Substitutions in a nanobody against a CENP-V/GFA domain-containing protein

The target is a CENP-V/GFA domain-containing protein, or one domain of it: MMTFRGSCLCGEVAFEVDGPFDKFLNCHCSRCRKASGTAHSCEVVVKADALRWLQGEDLVTRFDLPRARSFATAFCNRCGSPLPHLTRSGREAIIPAGGFDQPLGAAPDRHVHWATRADWYVHGERLLIED

The starting nanobody, numbered sequentially along its chain: QVQLQESGGGLVQAGGSLRLSCAVSGSTSNILRTDWYRQAPGKQRELVASLGSSGRIRYADSVKGRFTITRDNAKNTVYLQMNSLKPEDTAVYYCHAGALLGSGSGNVVHYWGQGTQVTVSS

The predicted pose of the binder on its target:
């Protein structure tokens, strides 16, 4: 079983996730766009007990969107970095993929809620690449 | 609503063994995992071993092969068997439980024991 470590920007929160991942996807819904501040979320989904907190779990703040049946975010209350959160059922963990500190050997395999994508979203092959 | 009480710490020579116990009482049906953490002087508290409600077990790399986490369901007690102890294992060991706040909630409440000192002399 492979494990993957991640952390927040300030380093005070660290976590570990067991692979393989149940899902790895980009979500283009309006809530995910607002929560991420970008065109889509990029998230890994695992069983809840595949996520462990190596340190700093008490610095994680959860936000449940009022009037949503199942939308939440979590972040480091020191640096604001997106961090893992559990689904309302408590059965799954949702992991922002940008928080991992090592190569995953996997990539998103789908876009979901494609119809609500941002009009400015560009699939990366049209973009100039600069070093 | 969950109470944790550790026991079994003490002073032991390098190469020796100790078994820590964490008695878990109160409302235990929403517990997602029960864990052992440790904190050495001047260091952050770090995960040592984790036992998920589905039975998934993980160990810190520094203790793999030497420590074993087990659960006695009849006694609601989680054990940490520590073998081949080294001076760098000296720390206060804490039992931790992560539990859901309630049904239909993804909020996790954290419960900690008071800690038990483990000292390994060379």

Every structure here is modelled and every outcome is a prediction drawn from such a model, not a measurement.

1. Judged against the starting design, our first incumbent, the G106P candidate's predicted hold on the target is looser. G106, in the binder's CDR3 loop, makes a backbone hydrogen bond to target R62, whereas the proline version has no reliable bound arrangement. Proline lacks an amide hydrogen and restricts the backbone, so it may prevent a loop shape that glycine allows. G106 stays.

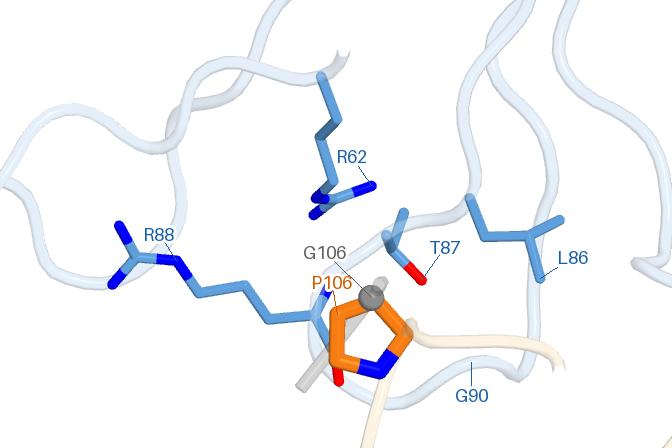
G106P beside target R62, L86, T87, R88 and G90, with the old side chain in gray, the new one in orange and target residues in blue. Here and below, any dashes link polar atoms that lie close in one sampled model; only those that persist from model to model count as bonds in the text.

2. If N107D goes ahead, the incumbent is expected to remain the better binder. N107 in CDR3 hydrogen-bonds to target D64, and with aspartate there the nanobody cannot be placed with confidence. The two side chains have nearly the same shape, but aspartate cannot donate a hydrogen bond, and its negative charge probably repels that target acid. The substitution is dropped.

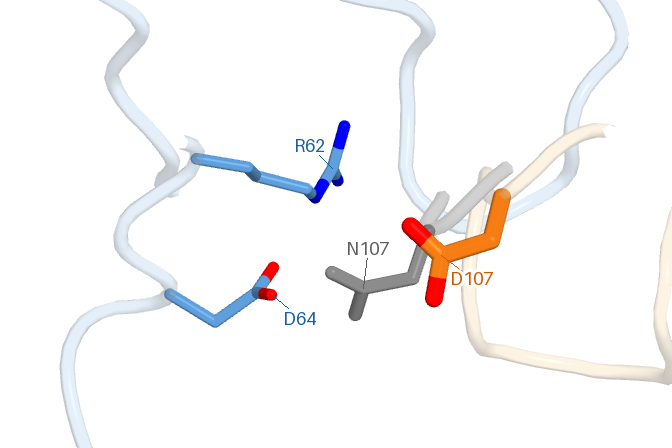
N107D beside target R62 and D64.

3. Owing to R58F and G98F together, the modelled complex strengthens greatly. In CDR2, R58 forms salt bridges with target E16 and D18 while lying against the like-charged target R52. F58 gives up both the attraction and the repulsion, and only grazes target M1, T3, D18 and R52. In CDR3, G98 has no lasting contact, whereas F98 brushes target A48, L51, W53 and E57. Binder L32 also comes to rest on target A48. Such light contacts do not fully explain so large a gain, and this comparison cannot credit either substitution alone. Both enter the new incumbent.

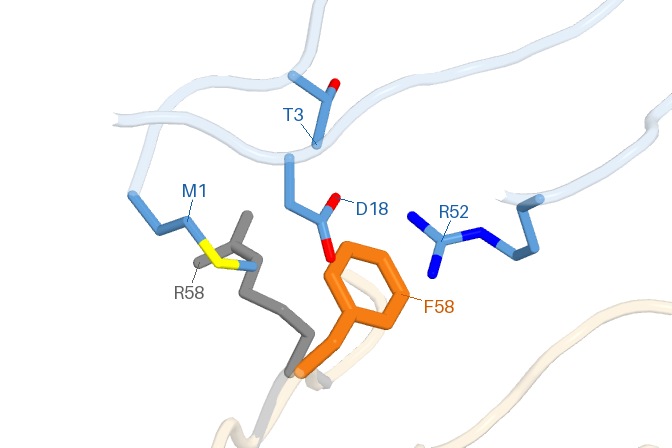
R58F beside target M1, T3, D18 and R52, with the old binder laid onto the new pose.

4. G104R: predicted binding deteriorates sharply versus the incumbent. G104 in CDR3 hydrogen-bonds through its backbone to target R88. Arginine loses that bond and only skims the same residue. A long, positive side chain is plausibly a poor neighbor for another arginine, and it may also shift the loop's backbone. G104 is kept.

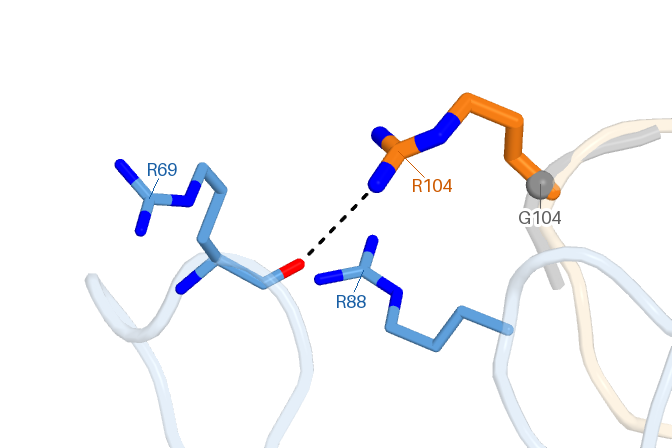
G104R beside target R69 and R88.

5. Put simply, R56K with N107P is predicted to make this binder stick far less tightly. R56 in CDR2 lies against target D18 and A50, hydrogen-bonds to the backbone of target G19 and forms a salt bridge with target D49. Binder N107 by now has only a glancing contact with target R62. The candidate has no dependable pose. Lysine may be unable to reach all of arginine's partners, or proline may distort CDR3, and the two effects cannot be separated. Neither substitution is kept.

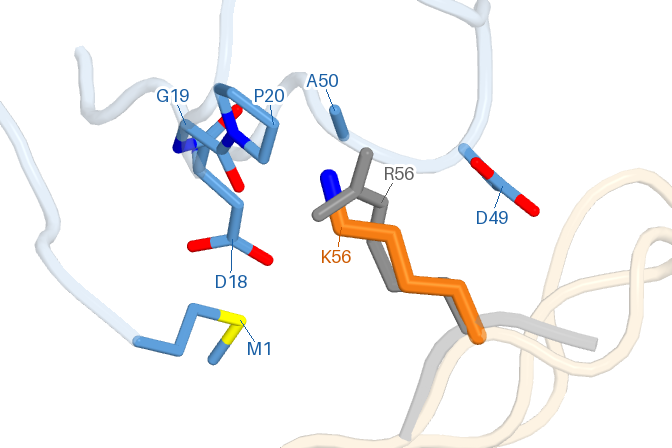
R56K beside target D18, G19, D49 and A50, with the candidate laid onto the incumbent's pose.

6. Judged against the incumbent, the R56M candidate's computed hold on the target is much looser. No trustworthy binding geometry emerges. Methionine offers a long side chain for packing, but it cannot replace arginine's salt bridge to target D49 or its hydrogen bond to target G19. This suggests that packing alone is too little for this acidic patch. R56 remains.

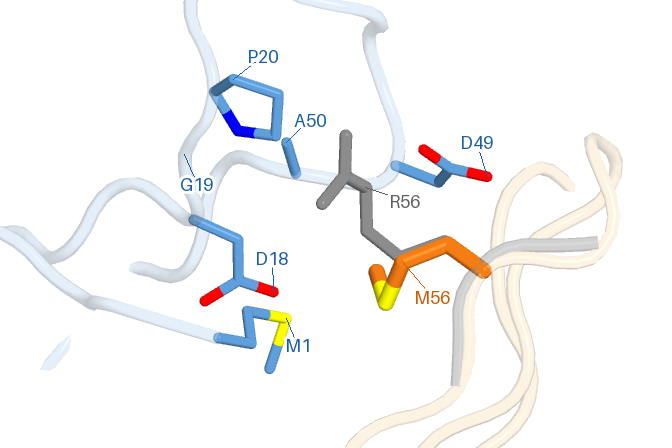
R56M beside target D18, G19, D49 and A50, with the candidate laid onto the incumbent's pose.

7. If G106W goes ahead, the incumbent is predicted to be the better binder by far. Glycine's backbone bonds to target R62, while tryptophan leaves the nanobody's placement uncertain. A rigid residue and a bulky one have now both fared worse here, so CDR3 probably needs glycine's small size or flexibility to approach the target. The incumbent stands.

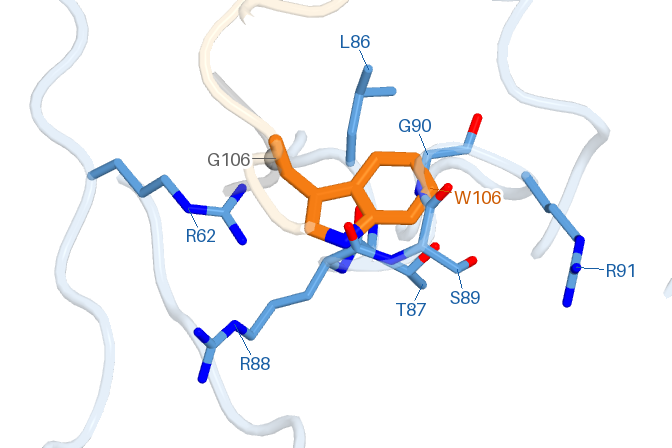
G106W beside target R62 and L86 through R91, with the candidate laid onto the incumbent's pose.

8. Owing to L100P and G104R, the modelled complex weakens greatly. In the incumbent's CDR3, L100 rests on target G90 and the G104 backbone bonds to target R88. The candidate yields no credible arrangement to compare. G104R is already very costly alone, so this result says little about proline at binder position 100. Both substitutions are discarded.

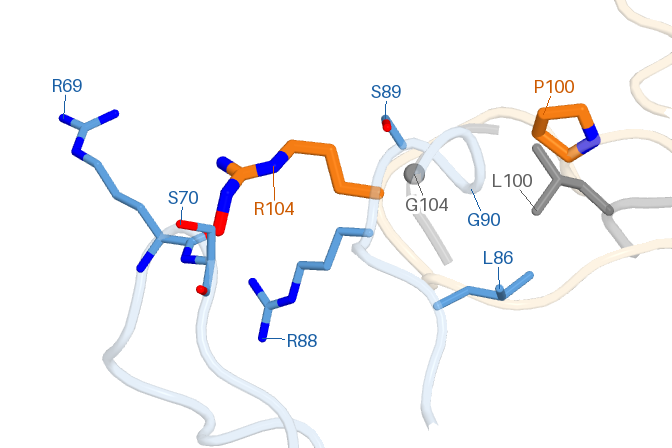
G104R and L100P beside target R69, S70, L86, R88, S89 and G90.

9. N107K: predicted binding improves over the incumbent. Where asparagine only grazes target R62, lysine packs against it. Both residues are positive, but lysine's long hydrocarbon stem can lie along a neighbor while its charged tip points elsewhere, which may explain the gain. K107 joins F58 and F98 in the new incumbent.

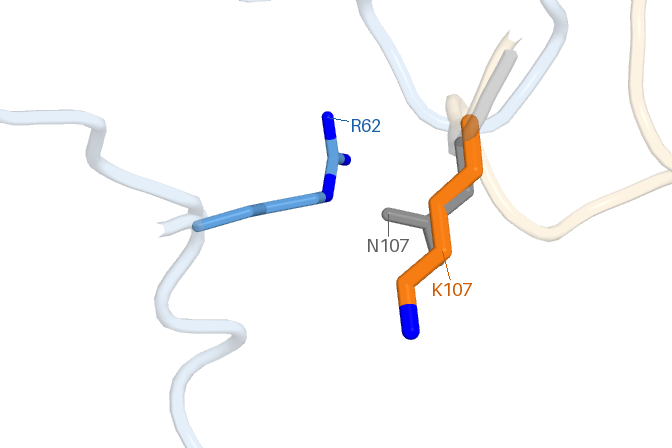
N107K beside target R62.

10. Put simply, G55A with F58E is expected to make this binder stick less tightly. In CDR2, alanine loses glycine's faint contact with target D49. F58, which in this incumbent rests on target M1 and T3, gives way to a glutamate that forms a salt bridge with target R52, and binder S50 gains a hydrogen bond to that arginine too. However, E58 also sits near target E16 and D18. Repulsion from these acids and lost packing may outweigh the new bonds, although G55A could share the blame. Neither is carried forward.

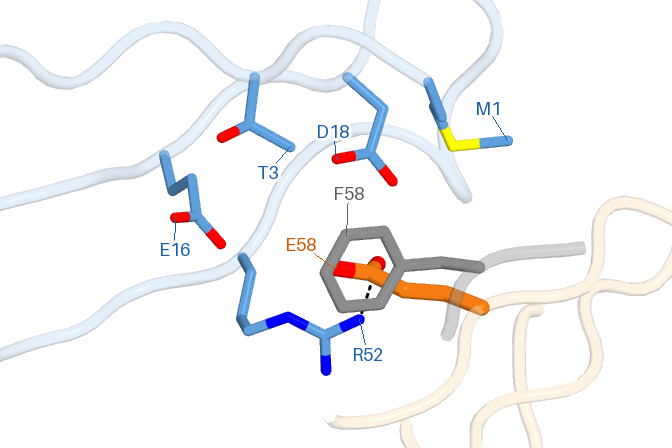
F58E beside target M1, T3, E16, D18 and R52.

11. Judged against the incumbent, the S105N candidate's predicted hold is far looser. S105 in CDR3 makes a backbone hydrogen bond to target R62, and the asparagine version settles into no convincing pose. Asparagine could in principle make the same backbone bond, so the contacts leave this loss unexplained. Perhaps the larger side chain disturbs the loop. S105 stays.

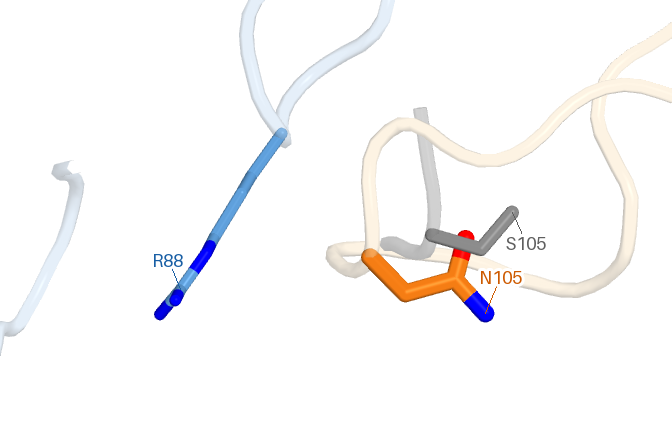
S105N beside target R88.

12. If R33Q goes ahead, the incumbent is expected to be much the better binder. R33 in CDR1 hydrogen-bonds to the backbones of target D49 and L51, despite lying near the positive target R52. Glutamine removes that like-charge pairing, yet leaves the binding mode unresolved. Arginine's reach and multiple hydrogen-bond donors seem to be worth more than the repulsion costs. R33 is retained.

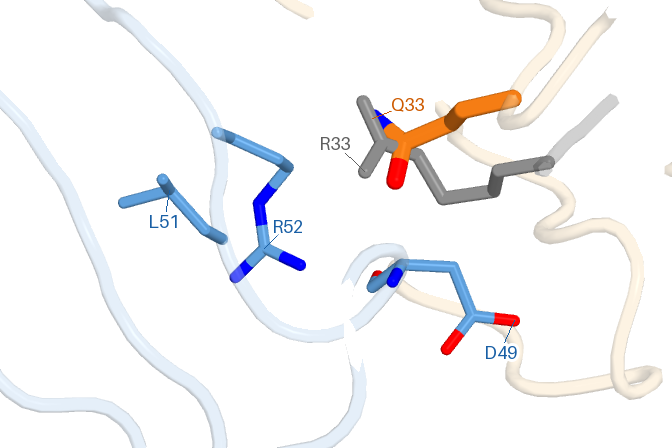
R33Q beside target D49, L51 and R52.

13. Owing to F58R, the modelled complex strengthens. Phenylalanine rests on target M1 and T3. The restored arginine keeps the M1 contact and regains salt bridges with target E16 and D18, though it again lies near target R52. That target arginine now gains packing from binder R33, a salt bridge from binder D35 and a hydrogen bond from binder Y37, which may offset the repulsion. Since reversing R58F helps here, G98F is the likelier source of the gain in candidate 3, although it has not been tried alone. This candidate becomes the incumbent.

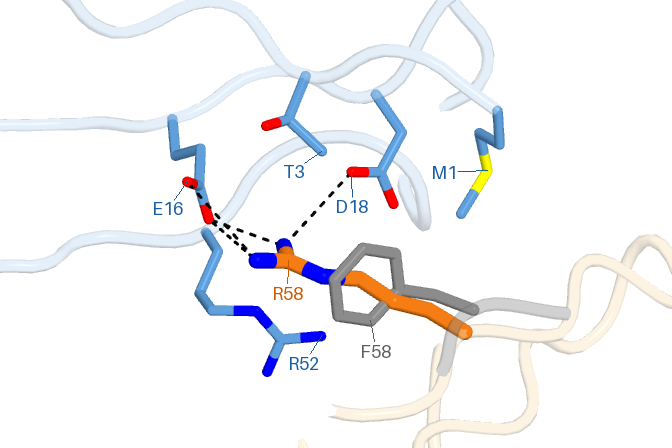
F58R beside target M1, T3, E16, D18 and R52.

14. L32N with R56N: computed binding deteriorates steeply versus the incumbent. L32 in CDR1 sits against target A48, while R56 in CDR2 packs with target M1, D18 and A50 and bonds to target G19 and D49. With both asparagines, the nanobody has no well-defined position. One substitution removes a hydrophobic side chain, and the other removes length and charge. The R56M result suggests that losing arginine could be enough, so the cost of L32N is unknown. Both are dropped.

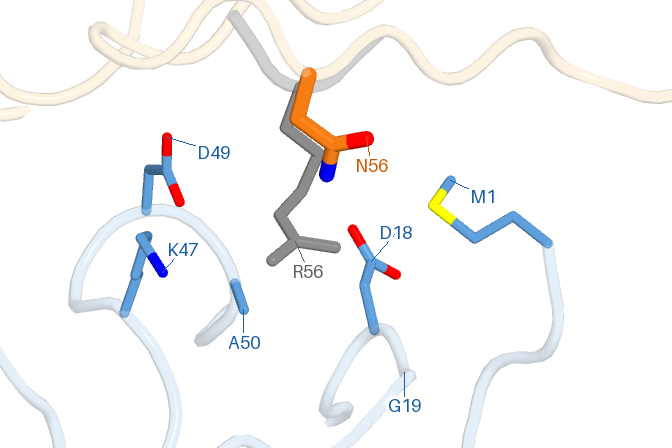
R56N beside target M1, D18, G19, D49 and A50, with the candidate laid onto the incumbent's pose.

15. Put simply, K107R is predicted to make this binder stick about as tightly as before. Like lysine, arginine lies along target R62. It adds a salt bridge with target D64 but also brings its positive charge close to that of target R62, and the two effects may roughly cancel. The incumbent keeps K107.

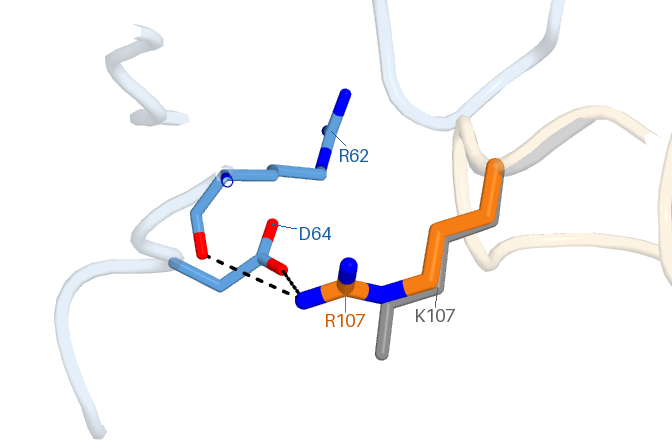
K107R beside target R62 and D64.

16. Judged against the incumbent, the D35Q candidate's modelled hold is much looser. D35 in CDR1 forms a salt bridge with target R52, which glutamine reduces to a hydrogen bond. Binder Y37 loses its hydrogen bond to that arginine and binder L47 loses its packing there, while binder R33 gains contact with target D49. The negative charge appears to hold target R52 in place among these residues, and may ease its closeness to binder R33 and R58. D35 stays.

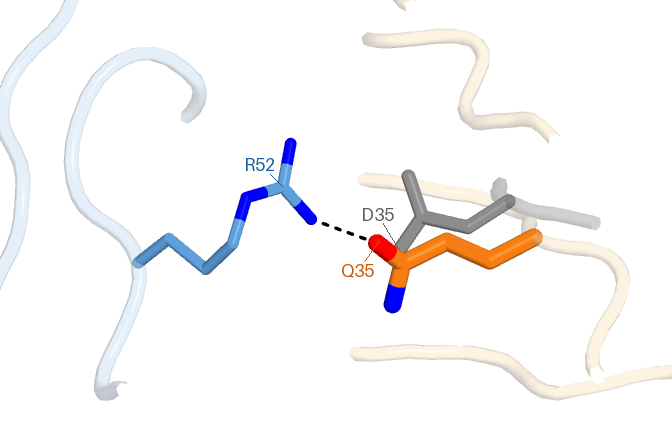
D35Q beside target R52.

The best design overall is candidate 13: QVQLQESGGGLVQAGGSLRLSCAVSGSTSNILRTDWYRQAPGKQRELVASLGSSGRIRYADSVKGRFTITRDNAKNTVYLQMNSLKPEDTAVYYCHAFALLGSGSGKVVHYWGQGTQVTVSS

It differs from the start by G98F and N107K, with position 58 back to arginine. It is predicted to bind far better than the starting nanobody, and its interface is modelled with confidence.

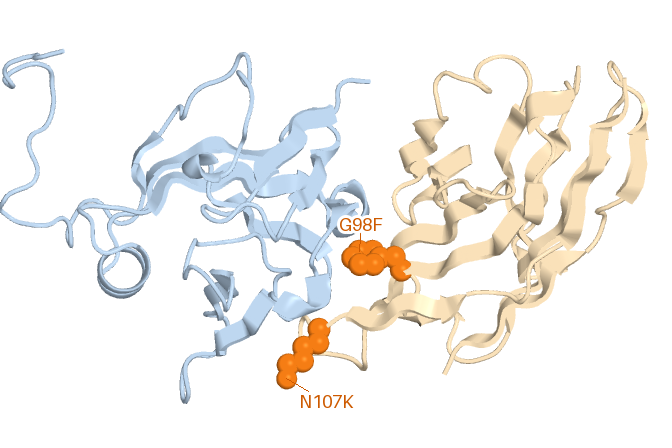
The whole final complex, with the target in pale blue, the binder in pale orange and the side chains that differ from the start as orange spheres.

Against this target, the predictions favor arginines at binder positions 56 and 58, facing the acidic patch of target E16, D18 and D49. They favor another arginine at binder position 33 to reach the target backbone, and an acid at 35 to pair with target R52, supported by binder Y37, L47 and S50. Binder L32, L100 and V108 supply hydrophobic packing, and binder S53, S54 and H110 add hydrogen bonds, though their individual importance is untested.

In CDR3, the predictions favor the small residues G104, S105 and G106, whose backbones bond to target R88 and R62, followed by a long lysine or arginine at 107. Phenylalanine at binder position 98 is probably worth keeping, although no firm contact accounts for it. The changes to avoid, as modelled, are added bulk at binder positions 104 to 106, proline at 106, an acid at 107 and probably at 58, and loss of the charged side chains at 33, 35 or 56.